# Reshaping a nanobody against a Rieske domain

An arginine on one strand of the target offered a binder a positive charge, hydrogen-bond donors and a long flank to lean against. That target was a Rieske domain-containing protein from a Planctomycetota bacterium, and our binder was a nanobody of 120 residues. All structures and effects on binding were computed, and none was tested by experiment.

The target: MGYVSIGKLEDFADGKGSEVLVGARRIAVFRSGSTIRAIKNICPHEGDLLHRCAPKDGAAVCLGHGWRFSLETGACLKGNPESRVAVYPARVNSGEVEIDLG

The starting nanobody: QVQLQESGGGLVQAGGSLRLSCAASGSISNFDLFDWDRQAPGKQRELVATILKGPATYYADSVKGRFTISRDNAKNTVYLQMNSLKPEDTAVYYCNAATLGGLIVKDEYWGQGTQVTVSS

A model of the two together, with the target as the first chain:
């Protein structure tokens, strides 16, 4: 699959999450300045959509019971330590946001 | 603007079935996705099922094999067939519809919810 464009950097609100739909994949996209992080949007705990809460300290926040997932690694930092979300490598290339879907 | 109204909820014993409907006040053929969410007391909303404009569907692990989402564009209605209900399925069920801007989820519309109560 490789990197695919999901939009322009300006289409993603700074400091907030967005949801991107690529085929059947629901992807949470978080922008911090010129940096983009992308993870699976569906929280493994109770199915909350992770894009709905602004990230804290480099982690996505699940609104249900406050579980947190590293935007870099997908590891659960608060909640069940065995839980994890998929991380999609992301980059900004000439103002285009691209993610690697594998 | 399109308005969504859920119906079909009620009280049912464990093992029973219910069919929820989400009726739209206008055409649903232009929406890119429909979700059924639910919210149990003291919990946040969780995604239950999705149906995309194409044929793809998604189900939360907790409902796979028991729930089926479908749509009828002619009736402007989306359905959730719920079989083998368990007490933990007790919640208010909401439908949501959305369009995309490119690949980004944009305009969202929500219904007001319908209560499902599953007694043991």
């Amino acid at each position: 699959m490789g990197y695919v464009s999901i939009g322009k950097l300006e289409d993603f609100a700074d400091g907030k999450g967005s949801e991107v739909l690529v085929g059947a994949r629901r992807i949470a996209v978080f922008r911090s300045g010129s940096t983009i992080r992308a993870i699976k949007n569906i929280c493994p705990h109770e199915g909350d959509l992770l894009h709905r809460c602004a990230p804290k300290d480099g982690a996505a926040v699940c609104l249900g019971h406050g579980w947190r997932f590293s935007l870099e690694t997908g590891a659960c930092l608060k909640g069940n330590p065995e839980s994890r979300v998929a991380v999609y490598p992301a980059r900004v290339n000439s103002g285009e946001v691209e993610i690697d879907l594998g | 603007q399109v308005q969504l109204q859920e119906s079909g909820g009620g009280l049912v014993q464990a093992g029973g079935s219910l069919r929820l409907s989400c009726a739209a006040s206008g055409s649903i053929s232009n929406f890119d996705l429909f979700d059924w969410d639910r919210q149990a007391p003291g919990k946040q909303r969780e995604l239950v099922a999705t149906i995309l404009k194409g044929p793809a569907t998604y189900y939360a692990d907790s409902v796979k094999g028991r729930f089926t989402i479908s749509r009828d564009n002619a009736k402007n209605t989306v359905y959730l067939q719920m079989n083998s209900l368990k007490p933990e399925d007790t919640a208010v069920y909401y439908c949501n519809a959305a369009t995309l801007g490119g690949l980004i989820v944009k305009d969202e519309y929500w219904g007001q919810g319908t209560q499902v109560t599953v007694s043991s």

Numbering ran sequentially along each chain, without an antibody scheme. The arginine was the target's Arg26, met by the binder's Asp35 and Thr50, while the binder's CDR3 loop made backbone hydrogen bonds with the target's Glu19 and Leu21. Every mutation was in the binder, and each mutant was compared with the best design so far, the template.

## Thr50His, Leu100His and Ile104Arg

Thr50 in CDR2 hydrogen-bonded to the target's Arg26. In CDR3, Leu100 rested on the target's Leu21, and Ile104 on its Asp11 and Phe12. With all three replaced, predicted affinity diminished sharply. The model could not place this mutant reliably, so no new contacts could be read and no single mutation blamed.

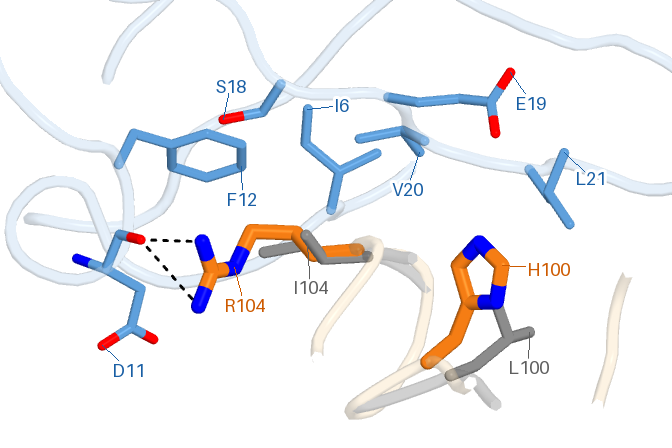
Ile104Arg and Leu100His near the target's Asp11, Phe12 and Leu21, with old side chains gray, new ones orange and target residues blue. Here and below, any dashes link polar atoms that lie close in one sampled model; only those that persist from model to model count as bonds in the text.

## Phe34Thr

Phe34 in CDR1 had no regular contact with the target. The prediction for threonine was an improvement, and this mutant became the template. Thr34 made no lasting contact either, so the interface did not explain the gain.

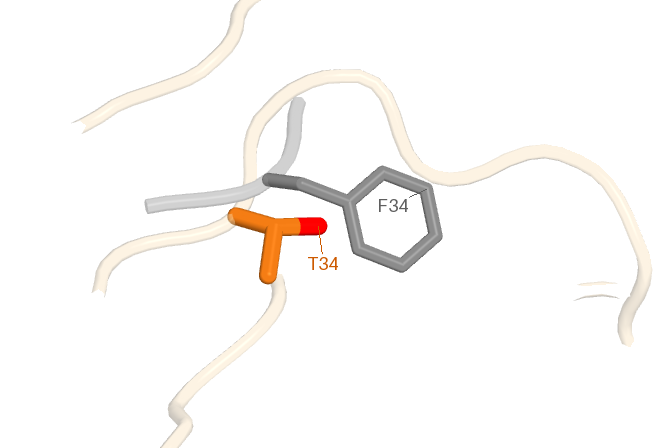
Phe34Thr, with no target residue close enough to draw.

## Leu33Tyr

Next door, Leu33 lay against the target's Arg26. With tyrosine there, modeled binding deteriorated badly. Yet Tyr33 packed against the target's Glu19 and Arg26 and hydrogen-bonded to both. Those attractive contacts gave us no account of the loss.

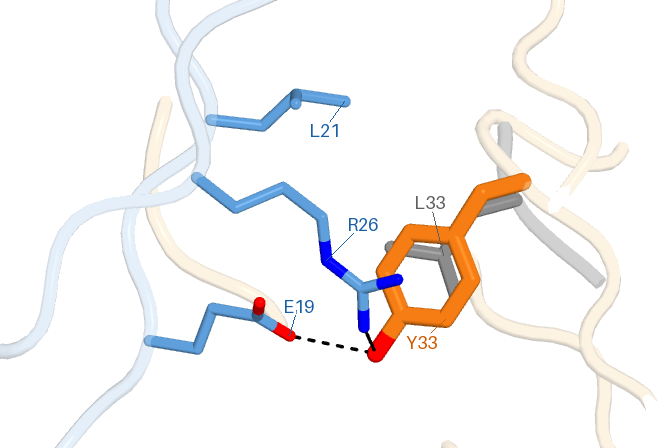
Leu33Tyr beside the target's Glu19, Leu21 and Arg26.

## Pro55Gly

Pro55 in CDR2 did not engage the target. The model suggested that glycine left affinity about where it was, and the template stayed. Gly55 also made no steady contact, so proline's rigidity appeared dispensable here.

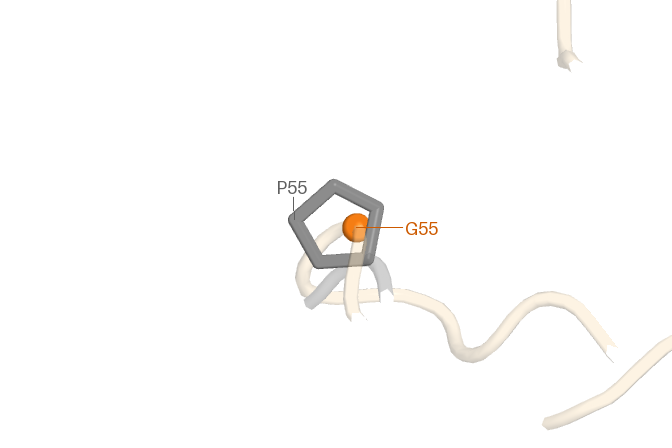
Pro55Gly, with no target residue within drawing range.

## Leu33Tyr, Leu52Phe and Leu100Ala

Leu33 touched the target's Arg26, Leu52 in CDR2 its Leu21 and Ala24, and Leu100 its Leu21. Put simply, this trio was predicted to make the binder stick more tightly, and it became the template.

Tyr33 again bonded to Glu19 and Arg26, but now also reached Leu21, as did the binder's Val105. Phe52 lay against Ala24 and Arg26, and Ala100 lost contact. Elsewhere, the binder's Asp37 lost its salt bridge to the target's Arg52, its Glu108 approached the like-charged Glu19, and the two chains' Glu46 residues met. Removing two leucines from around Leu21 may have made room for the tyrosine, although only the combination could take credit.

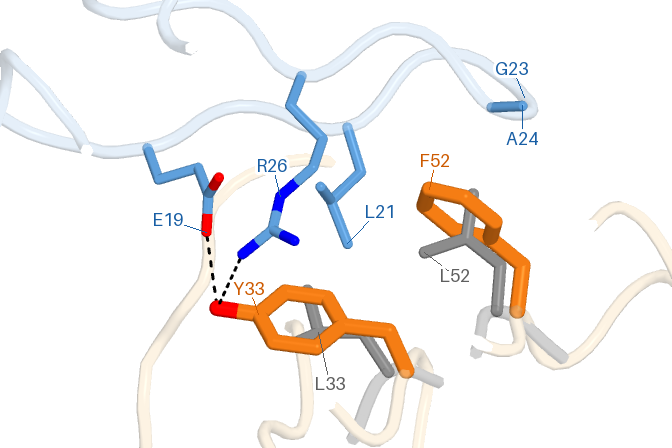
Leu33Tyr and Leu52Phe near the target's Glu19, Leu21, Ala24 and Arg26.

## Asp35Ser, Tyr58Phe and Ile104Leu

Asp35 in CDR1 formed a salt bridge with the target's Arg26, Tyr58 in CDR2 rested on its Ile42, and Ile104 on its Asp11 and Phe12. The computed effect was strongly unfavorable. Phe58 and Leu104 kept their partners, but Ser35 only grazed Arg26, Tyr33 stopped packing against Glu19, and the Glu46 pair parted. The missing salt bridge was a plausible cause, though it was not isolated.

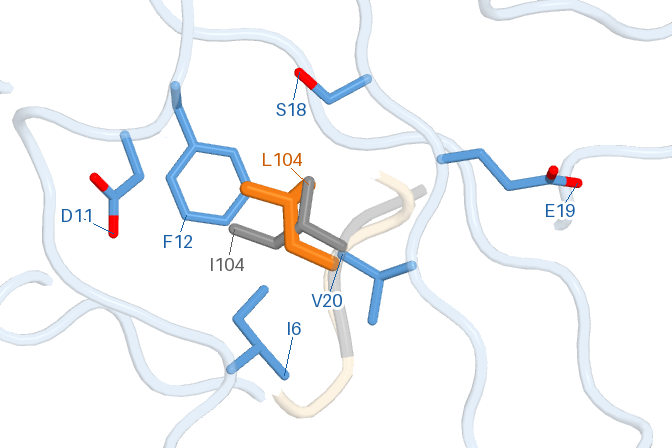
Ile104Leu near the target's Asp11, Phe12 and Val20.

## Val105Glu

Val105 in CDR3 shared a backbone hydrogen bond with the target's Glu19 and packed against Glu19 and Leu21. With glutamate, predicted affinity fell far below the template's. No trustworthy binding arrangement emerged. A negative charge beside Glu19, in place of a branched hydrophobic side chain suited to strands, probably disrupted the pairing.

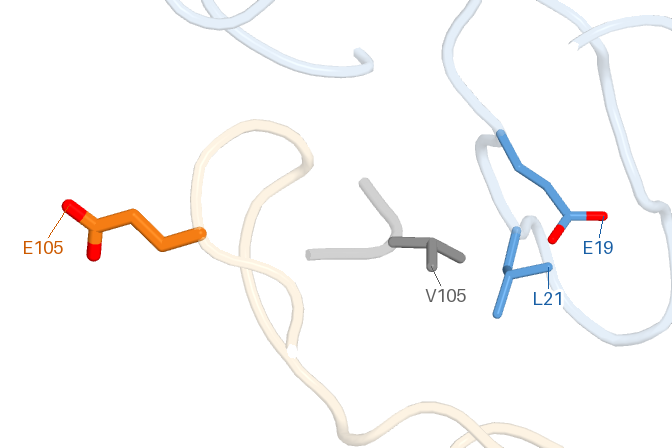
Val105Glu laid onto the template's pose, beside the target's Glu19 and Leu21.

## Phe31Leu, Tyr33Arg and Leu103Arg

Phe31 in CDR1 had no steady partner, while Tyr33 spanned the target's Glu19, Leu21 and Arg26. Leu103 in CDR3 touched the target's Ile6 and paired its backbone with Leu21. The prediction showed no real departure from the template, which we kept.

Leu31 stayed uninvolved. Arg33 formed a salt bridge with Glu19 and packed against Leu21 and Arg26, but sat near the target's positive Arg26 and Arg52. Arg103 kept leucine's contacts, adding the target's Val22 and a hydrogen bond to its Ser5 backbone. The binder's Glu108 also bridged to Arg52. Attraction and repulsion may have canceled.

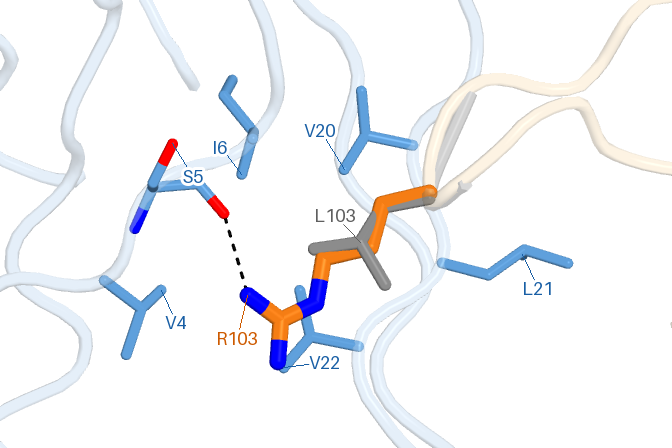
Leu103Arg near the target's Ser5, Ile6, Leu21 and Val22.

## Asn30Ser

Asn30 in CDR1 had no consistent partner on the target. With serine, modeled binding held roughly steady, and the template stood. Ser30 found no partner either, as we might expect of a mild polar swap outside the contact surface.

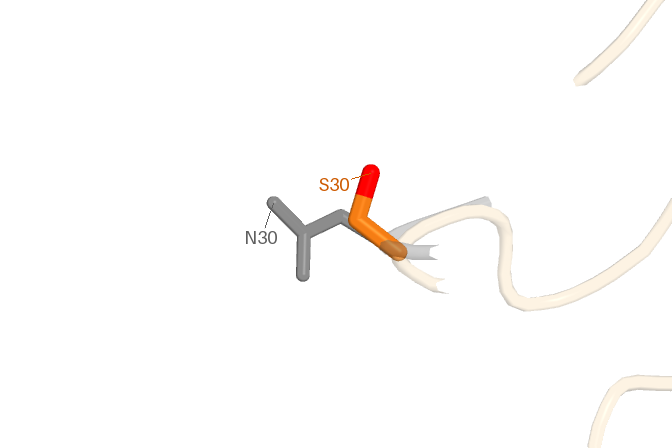
Asn30Ser, with no target residue near enough to show.

## Thr99Leu

Thr99 in CDR3 likewise made no regular target contact. The model suggested that leucine left affinity much lower than before. Leu99 gained no contact, and only the touch between the two Glu46 residues vanished, which hardly explained the drop. Perhaps the larger side chain disturbed the loop's shape.

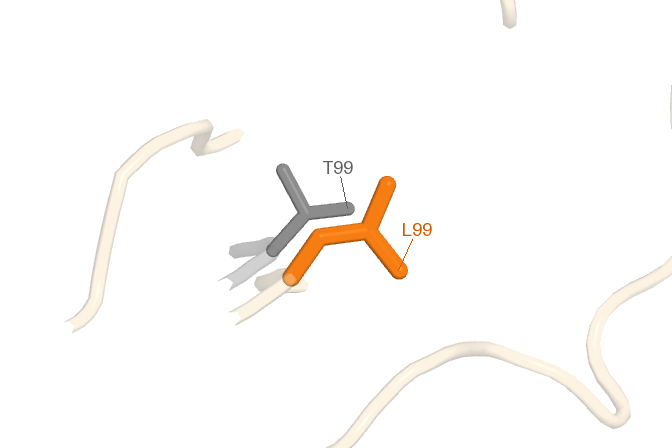
Thr99Leu, with no target residue in drawing range.

## Tyr33Gly, Asp35Pro and Leu103Val

Tyr33 and Asp35 both held the target's Arg26, while Leu103 met its Ile6 and Leu21. In short, this mutant was predicted to stick far less tightly. Its position on the target was uncertain. Stripping two partners from Arg26 offered one explanation, and glycine and proline could also have distorted CDR1.

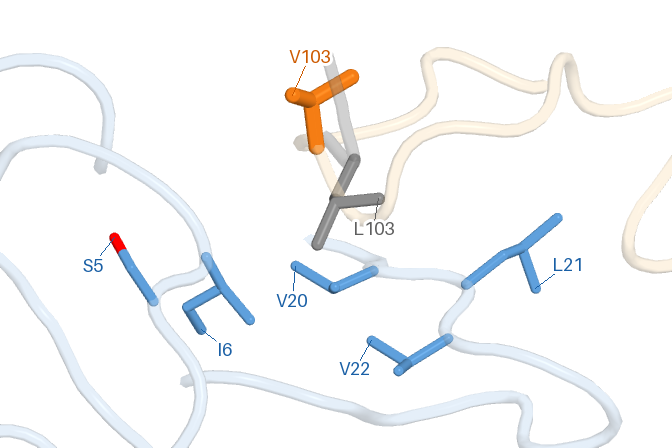
Leu103Val near the target's Ile6, Leu21 and Val22.

## Tyr33Phe, Asp35Glu and Phe52Trp

These three residues surrounded the target's Arg26, with Tyr33 hydrogen-bonding, Asp35 pairing charges and Phe52 packing. The computed effect was heavily unfavorable. The model found no dependable fit. Although each swap stayed within a chemical family, together they removed a hydroxyl, lengthened an acid and enlarged a ring, perhaps crowding the site.

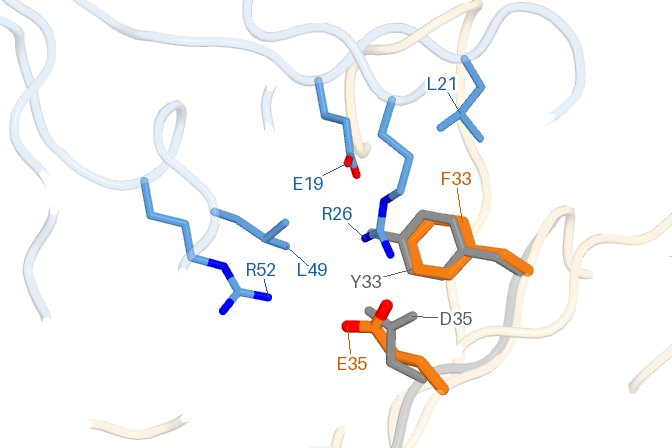
Tyr33Phe and Asp35Glu laid onto the template's pose, near the target's Glu19, Leu21 and Arg26.

## Ile104Thr

Ile104 lay against the target's Asp11 and Phe12. With threonine, predicted affinity diminished greatly. The complex could not be modeled with confidence. Threonine kept the branching but was smaller and more polar, suggesting that this spot needed a well-fitted hydrophobic side chain.

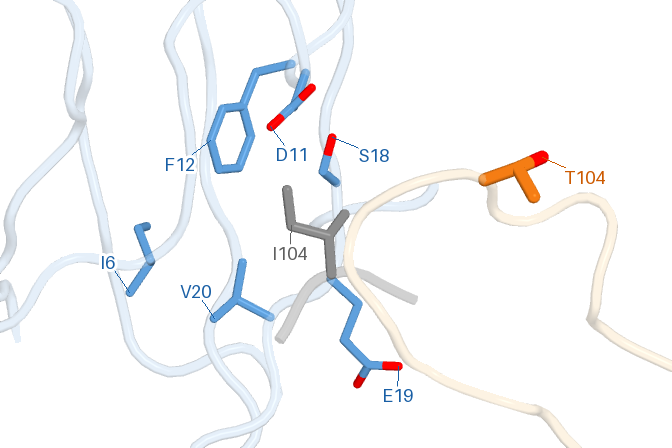
Ile104Thr laid onto the template's pose, near the target's Asp11, Phe12 and Val20.

## Tyr33Leu

This mutation restored the original leucine where tyrosine hydrogen-bonded to the target's Glu19 and Arg26. The prediction was essentially no change, so Tyr33 stayed. Leu33 packed against the target's Leu21 and Arg26 without either bond. Those bonds apparently added little, and tyrosine alone was unlikely to explain the earlier trio's gain.

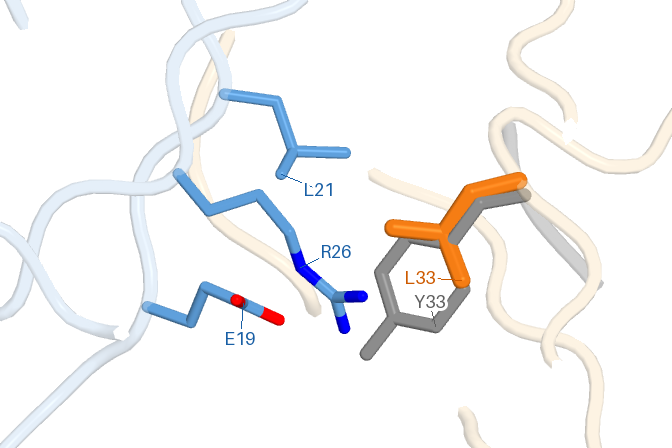
Tyr33Leu beside the target's Glu19, Leu21 and Arg26.

## Leu103Asp, Val105Gly and Glu108Pro

Leu103 and Val105 paired their backbones with the target's Leu21 and Glu19, and Glu108, also in CDR3, sat near Glu19. Modeled binding deteriorated steeply. No convincing placement was found. Two hydrophobic side chains were gone, and all three replacements were poor strand formers, so the pairing may have come apart.

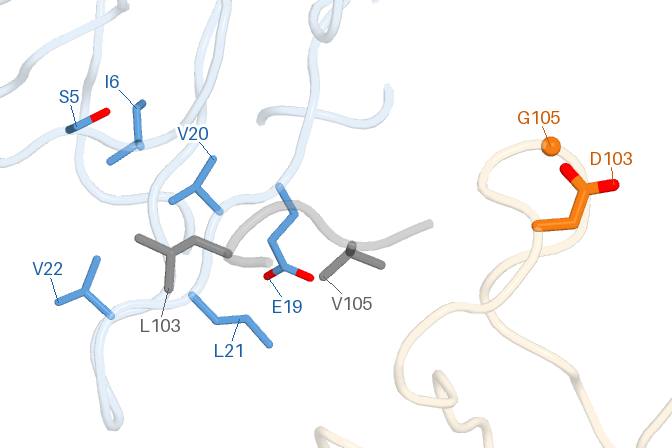
Leu103Asp and Val105Gly laid onto the template's pose, near the target's Ile6, Glu19 and Leu21.

## Tyr33Met

Tyr33 still lay across the target's Glu19, Leu21 and Arg26. The model suggested that methionine left affinity lower than before. Met33 touched Leu21 and Arg26, just as leucine had without penalty, so lost hydrogen bonds could not by themselves explain the decline. Methionine's flexibility may have cost something.

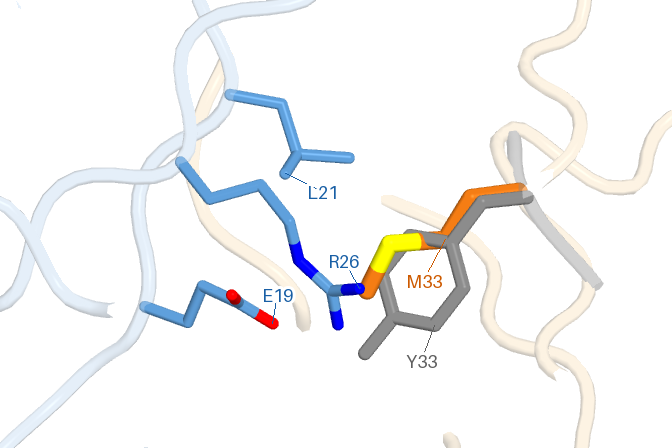
Tyr33Met beside the target's Glu19, Leu21 and Arg26.

## Pro55Gly, Gly101Arg and Leu103Arg

Neither Pro55 nor CDR3's Gly101 regularly touched the target, whereas Leu103 met its Ile6 and Leu21. Put simply, this mutant was expected to stick more tightly, and it became the template.

Gly55 and Arg101 made no steady contacts. Arg103 preserved the Ile6 packing and the backbone bond to Leu21, and the binder's Lys106 gained a hydrogen bond to the backbone of the target's Asp11. CDR3 may have settled more favorably, but we could not credit any one mutation.

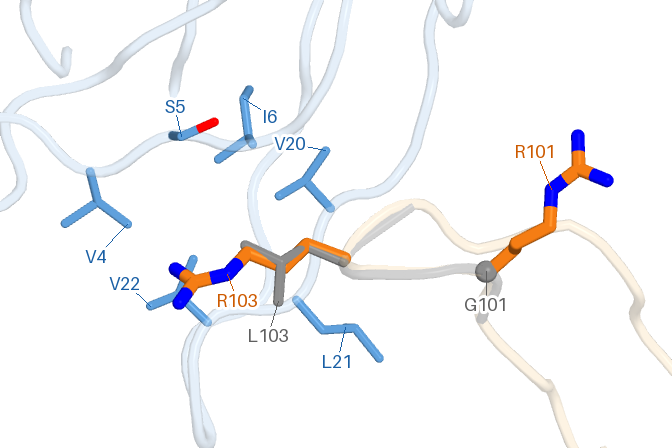
Leu103Arg and Gly101Arg, with the target's Ile6, Leu21 and Val22.

## Ile104Arg

Ile104 still rested on the target's Asp11 and Phe12. The computed effect of arginine was strongly unfavorable. Arg104 touched both residues but formed no salt bridge with Asp11, and Lys106 lost its new hydrogen bond. As with threonine, polarity and shape probably suited the spot poorly.

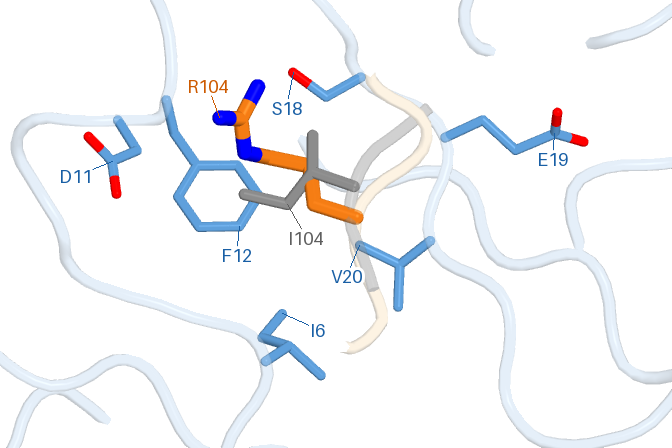
Ile104Arg near the target's Asp11, Phe12 and Val20.

## The final design and what the target wanted

The best design carried Leu33Tyr, Phe34Thr, Leu52Phe, Pro55Gly, Leu100Ala, Gly101Arg and Leu103Arg. It was predicted to bind far better than the start, with a confidently modeled interface.

Its sequence: QVQLQESGGGLVQAGGSLRLSCAASGSISNFDYTDWDRQAPGKQRELVATIFKGGATYYADSVKGRFTISRDNAKNTVYLQMNSLKPEDTAVYYCNAATARGRIVKDEYWGQGTQVTVSS

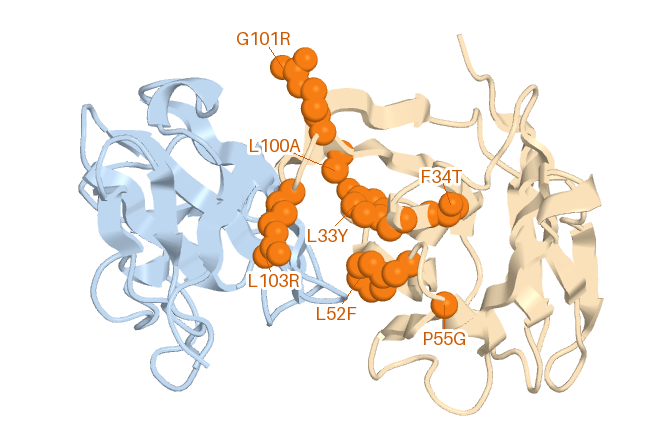
The whole final complex, with the target pale blue, the binder pale orange and the changed side chains as orange spheres.

The predictions favored two anchors. One was CDR3, its backbone paired with the target's Glu19 and Leu21. It needed a fitted hydrophobic residue at 104, where isoleucine met Phe12, and valine was preferred at 105. Position 103 accepted leucine or arginine, both long enough to lie against the target's Ile6.

The other anchor surrounded the target's Arg26, with Asp35 supplying the opposite charge, Thr50 a hydrogen bond and Phe52 a ring, although none was varied alone. Position 33 took tyrosine or leucine once Phe52 and Ala100 were present. At the edge, Tyr58 and framework Leu47 covered the target's Ile42.

The predictions argued against threonine or arginine at 104, glutamate at 105, methionine at 33, and remodeling several of Arg26's partners at once. Even away from direct contact, they favored threonine over phenylalanine at 34 and over leucine at 99.